Client: The target is a DUF1508 domain-containing protein from Metamycoplasmataceae: MAKWFYRLRGSNTTGKNAKSFPCGSAYQYDKAMEIAKEVIDKKQYKEVQIERIQIIKIVRNEGDKGGDKNY

The starting antibody Fv, numbered sequentially along each chain, is: VH: EVQLQQSGPGLVKPSQTLSLTCAISGDSVSRSGVIWNWIRQSPSRGLEWLGRTMYDSKWLNDYAVSVKSRITINPDTSKNQFSLQLNSVTPEDTAVYYCARSSFNYYQPGDEVGFDVWGQGTMVTVSS VL: QAVVTQPASVSGSPGQSITISCTGTSSYEGYMDYDSWYQQHPGKAPKLIIYEVSKRPSGISYRFSGSKSGNTASLTISGLQAEDEANYYCSSGPYPLSFGGGTKVTVL

Consultant: Every structure and binding change here comes from a computational prediction, not a measurement.

Client: What does light-chain P94→E do? This CDR-L3 proline rests against target C23, I35 and V39, and its backbone hydrogen-bonds to K42.

Consultant: Predicted affinity falls sharply, and no reliable pose emerges. The likely problem is placing a charge against a hydrophobic patch. The starting design remains the parent sequence.

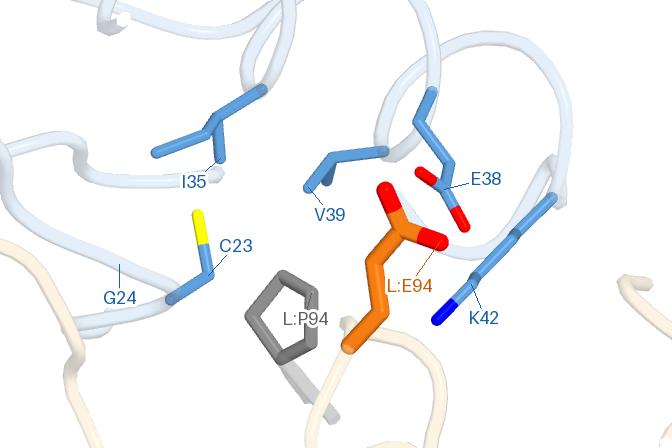
Light-chain P94→E overlaid on the earlier pose, with the old side chain gray, the new one orange, and target C23, G24, I35, E38, V39 and K42 blue. In every panel, a dashed line is a polar contact in that particular model; the text goes by what most predictions agree on, which may be fewer bonds.

Client: How about heavy-chain Q108→L + light-chain P96→E? Q108 grazes target F5 and Y27. P96 lies against target K42 and Q44, with a backbone hydrogen bond to K42.

Consultant: The calculation disfavors this candidate. Its pose is too uncertain to show new contacts. Losing the rigid proline may unsettle CDR-L3, but either substitution could be responsible.

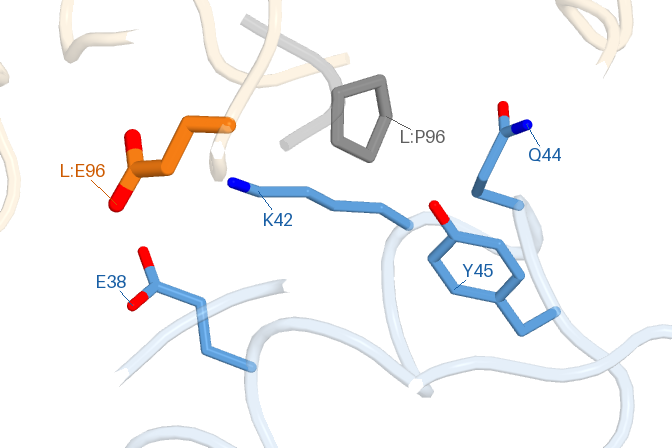
Light-chain P96→E beside target E38, K42, Q44 and Y45.

Client: And heavy-chain D56→E + light-chain Y31→E? D56 forms a salt bridge with target R9, and Y31 leans on target K31.

Consultant: The pair is expected to help and enters the parent sequence. E56 keeps the bridge, while E31 has no stable contact. A longer acid might reach R9 more comfortably, though the substitutions' effects cannot be separated.

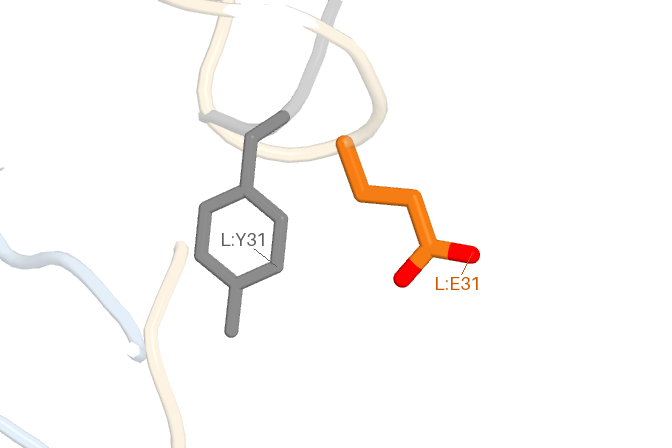
Light-chain Y31→E, with the old binder overlaid on the new pose and no target residue close enough to draw.

Client: What about heavy-chain N105→L, in CDR-H3? The asparagine has no consistent target contact.

Consultant: It scores below the parent sequence. Leucine finds no partner either, while heavy-chain F104 loses its packing with target R7 and heavy-chain G110 its backbone hydrogen bond to target S25. The asparagine may help shape the loop.

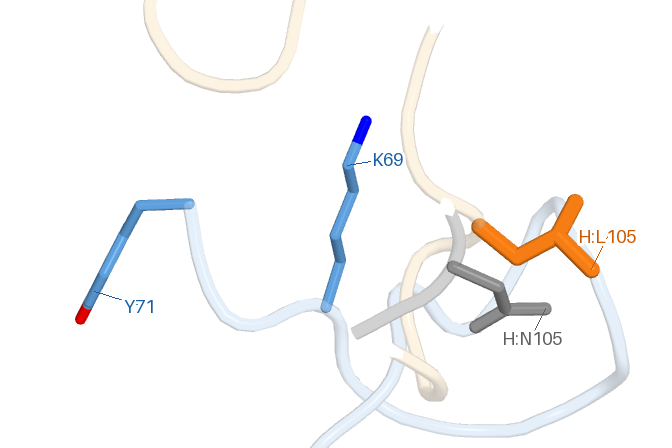
Heavy-chain N105→L with target K69 and Y71.

Client: Heavy-chain R52, in CDR-H2, hydrogen-bonds to target Y45 and the backbone of P22. What happens with R52→K?

Consultant: It is predicted to destabilize the complex. Lysine only brushes P22 and makes neither bond. It keeps the charge, so arginine's reach and branched hydrogen-bonding tip are probably what matter.

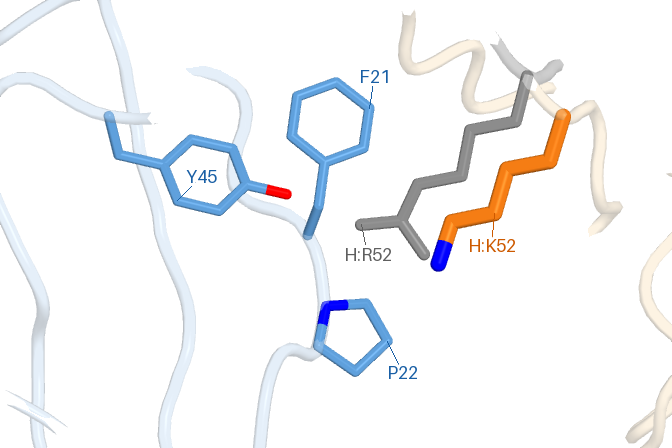
Heavy-chain R52→K near target F21, P22 and Y45.

Client: What of heavy-chain S103→H + light-chain P96→Q? S103 has no regular partner, while P96 meets target K42 and Q44.

Consultant: Predicted affinity is about level, so the parent sequence stays. H103 skims target D68, and Q96 gives up the proline's contacts. Light-chain M32 leaves target A26 and Y27, while light-chain E31 gains contact with A26 and hydrogen bonds to the target backbone at Y27 and Q28. Gains and losses may cancel.

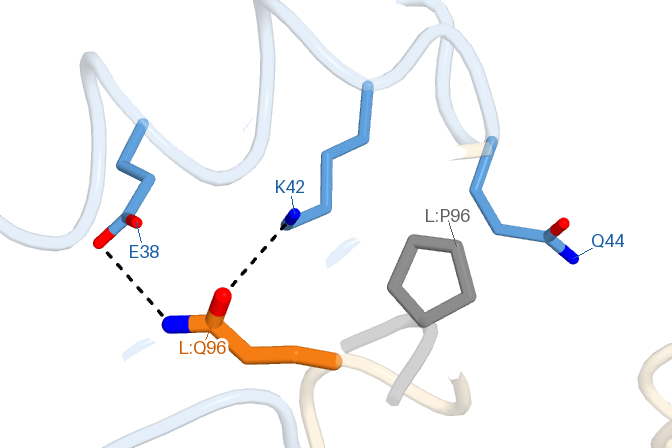
Light-chain P96→Q with target E38, K42 and Q44.

Client: How does light-chain L97→R fare? This CDR-L3 leucine makes no lasting contact with the target.

Consultant: It is favored by the calculation and carried forward. Arginine makes no lasting contact either. Heavy-chain F104 gains a backbone hydrogen bond to target N70, but contacts with target R7, S25 and Y27 are lost. These shifts don't clearly explain the gain.

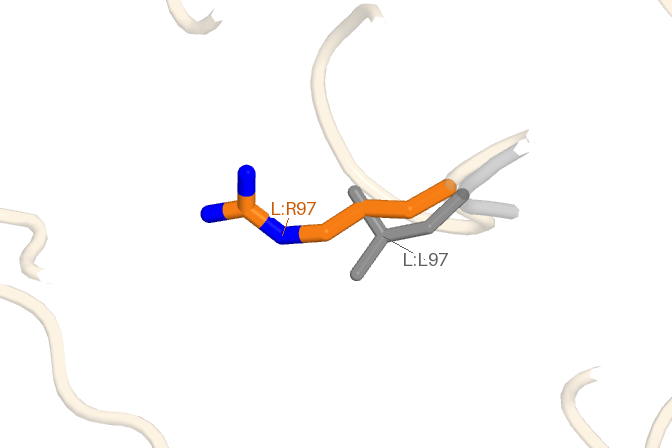
Light-chain L97→R, with no target residue near enough to show.

Client: And light-chain P96→V alone, replacing the proline that sits against target K42 and Q44?

Consultant: That is expected to hurt. Valine still touches Q44 but loses the packing and backbone bond with K42. Hydrogen bonds also vanish from heavy-chain V65 to target Q44 and from light-chain S26 to target E38. Proline's ring plausibly holds the backbone in position for K42.

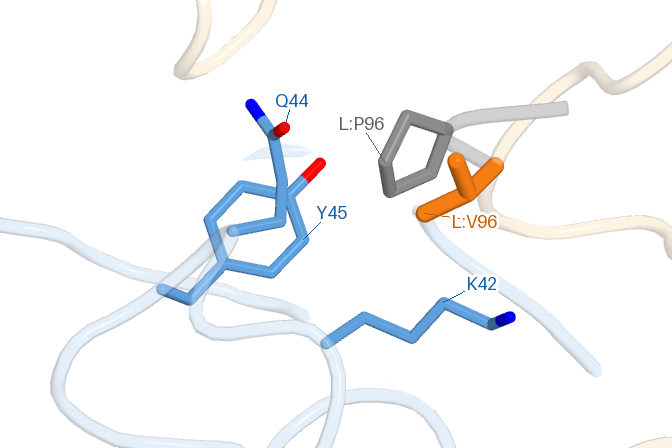
Light-chain P96→V beside target K42, Q44 and Y45.

Client: What comes of heavy-chain L60→V + S103→R? L60 covers target K19 and F21, and S103 now lightly touches target N70.

Consultant: Predicted affinity falls. V60 retains only F21, heavy-chain K58 also loses target K19, and R103 just grazes target Y71. Valine may be too short to span that surface, although the arginine could share the blame.

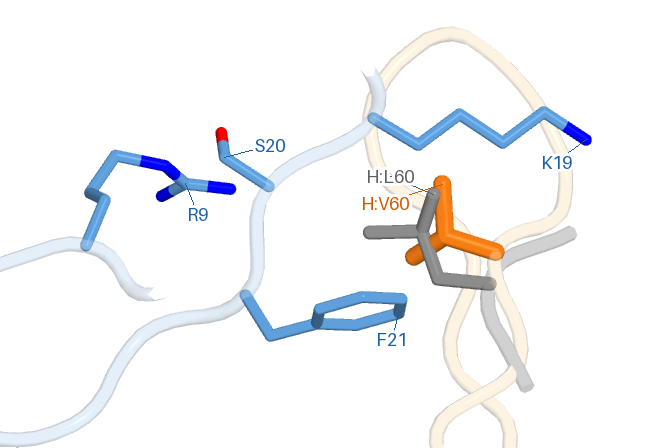
Heavy-chain L60→V with target R9, K19, S20 and F21.

Client: Consider heavy-chain P109→V + light-chain P96→E. P109, in CDR-H3, nestles among target F5, S25, A26 and Y27, and P96 contacts target K42 and Q44.

Consultant: This candidate scores far below the parent sequence. V109 keeps the same neighbors. E96 forms a salt bridge with K42, but lacks the backbone bond and sits near the negative charge of target E38. Repulsion and looser loops may outweigh the bridge, with each substitution's share unknown.

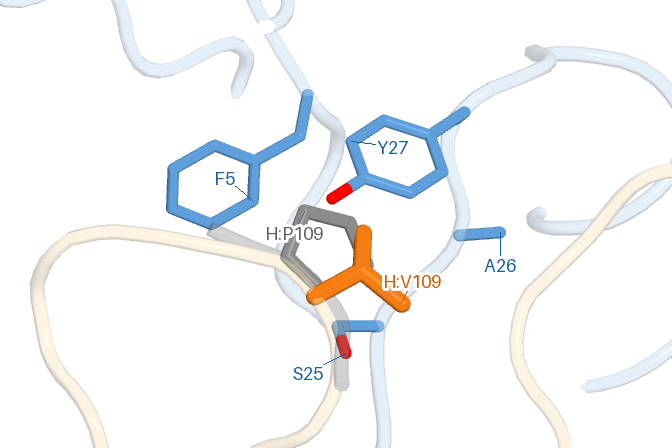
Heavy-chain P109→V among target F5, S25, A26 and Y27.

Client: What about heavy-chain D27→E + R101→S, in CDR-H1 and CDR-H3? Neither original residue steadily engages the target.

Consultant: The calculation has no real preference, so the parent sequence stands. The replacements stay unengaged too, which may be why, even though heavy-chain F104 loses its backbone bond to target N70.

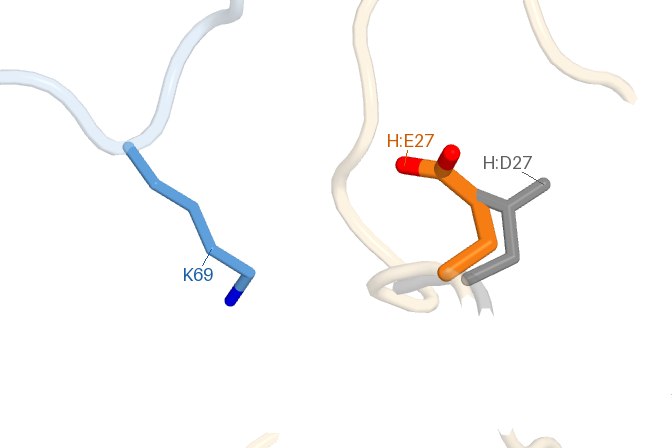
Heavy-chain D27→E with target K69.

Client: And light-chain Y28→H + D35→R, in CDR-L1? Y28 lies on the target helix at E34 and I35 and hydrogen-bonds to E38. D35 has no settled contact.

Consultant: Predicted affinity rises, and this candidate becomes the parent sequence. H28 sits farther along the helix, against target K37 and E38, and hydrogen-bonds to D41. R35 has no settled contact. Light-chain D33 gains a salt bridge with target K31, while light-chain E31 meets target E38 despite their like charges, and light-chain P94 loses its bond to target K42. The loop seems to reseat on the helix, which either substitution could drive.

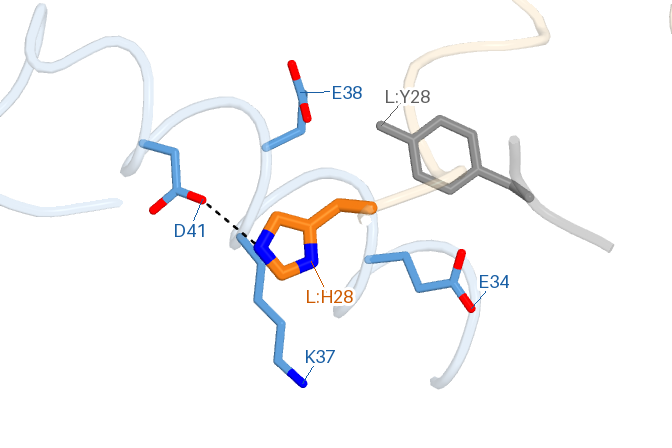
Light-chain Y28→H, with the old binder overlaid on the new pose, beside target E34, K37, E38 and D41.

Client: Light-chain Y95, in CDR-L3, now only skims target P22, C23, V39 and Y45. What does Y95→V do?

Consultant: It scores about level with the parent sequence and isn't kept. Valine fits against C23 and Y45, but heavy-chain V65 loses its backbone bond to target Q44, and light-chain Y34 leaves target G24. Closer local packing may offset those losses.

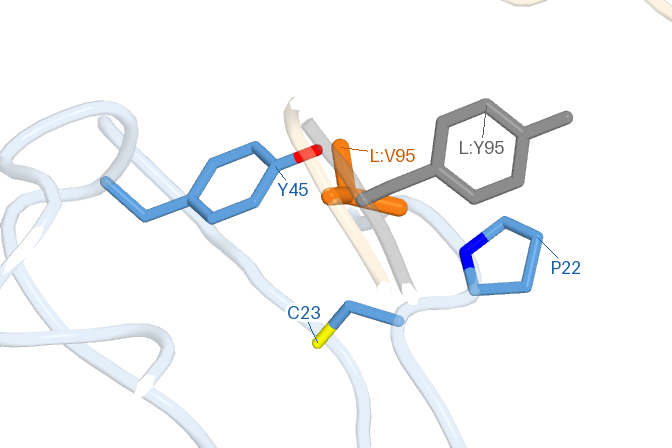
Light-chain Y95→V near target P22, C23 and Y45.

Client: How about heavy-chain R52→N + Y107→F? R52 bonds to target P22 and Y45, and Y107 rests on target I55 and N70.

Consultant: The calculation strongly disfavors the pair. N52 has no dependable contact, and F107 keeps only I55. Asparagine is probably too short to replace arginine, consistent with the lysine result, though losing the tyrosine hydroxyl may also cost something.

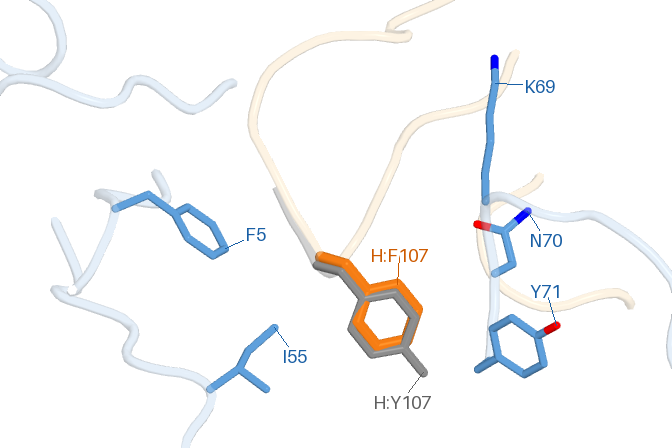
Heavy-chain Y107→F with target F5, I55, K69, N70 and Y71.

Client: What happens with light-chain H28→N? The histidine touches target K37 and E38 and hydrogen-bonds to D41.

Consultant: It is predicted to destabilize the complex. Asparagine holds none of those contacts, and the salt bridge from light-chain D33 to target K31 disappears. Tyrosine and histidine both lie against this helix, suggesting that a ring helps seat the loop.

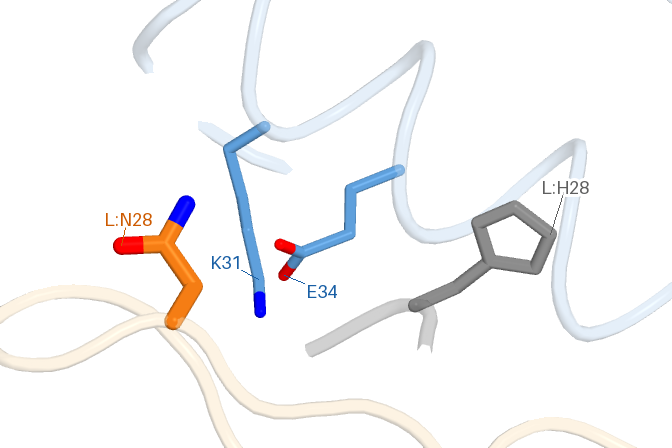
Light-chain H28→N, with the old binder overlaid on the new pose, near target K31 and E34.

Client: Which design comes out best overall?

Consultant: The one carrying heavy-chain D56→E and light-chain Y28→H + Y31→E + D35→R + L97→R. Its predicted affinity is far above the starting design's, with moderate confidence in the modelled interface.

Its sequence is: VH: EVQLQQSGPGLVKPSQTLSLTCAISGDSVSRSGVIWNWIRQSPSRGLEWLGRTMYESKWLNDYAVSVKSRITINPDTSKNQFSLQLNSVTPEDTAVYYCARSSFNYYQPGDEVGFDVWGQGTMVTVSS VL: QAVVTQPASVSGSPGQSITISCTGTSSHEGEMDYRSWYQQHPGKAPKLIIYEVSKRPSGISYRFSGSKSGNTASLTISGLQAEDEANYYCSSGPYPRSFGGGTKVTVL

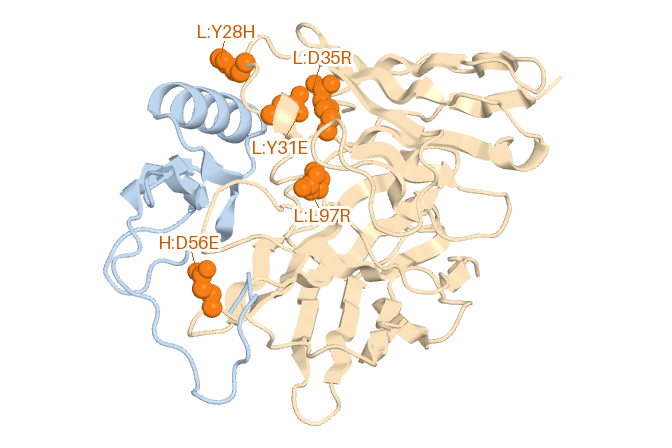
The whole final complex, with the target pale blue, the binder pale orange and side chains that differ from the start as orange spheres.

Client: So what does this target want from a binder?

Consultant: On the heavy-chain side, the predictions favor arginine at 52 to hydrogen-bond with target P22 and Y45, and an acid at 56 facing target R9. They also favor keeping L60 over target K19 and F21, Y107 against target I55 and N70, and P109 by target F5 and Y27, though that evidence comes from paired substitutions. Heavy-chain framework residues D62, Y63 and V65 add hydrogen bonds around target Q44 and remain untested.

On the light-chain side, they favor proline at 94 on the target's hydrophobic C23, I35 and V39, proline at 96 for a backbone bond to target K42, and a hydrogen-bonding ring at 28 against the helix. Arginine at 97 is expected to help indirectly, while light-chain H28, E31 and R35 improve on the starting residues only as tested in pairs.

The predictions argue against glutamate in place of either light-chain proline, shorter side chains at heavy-chain 52, leucine at heavy-chain 105 and asparagine at light-chain 28.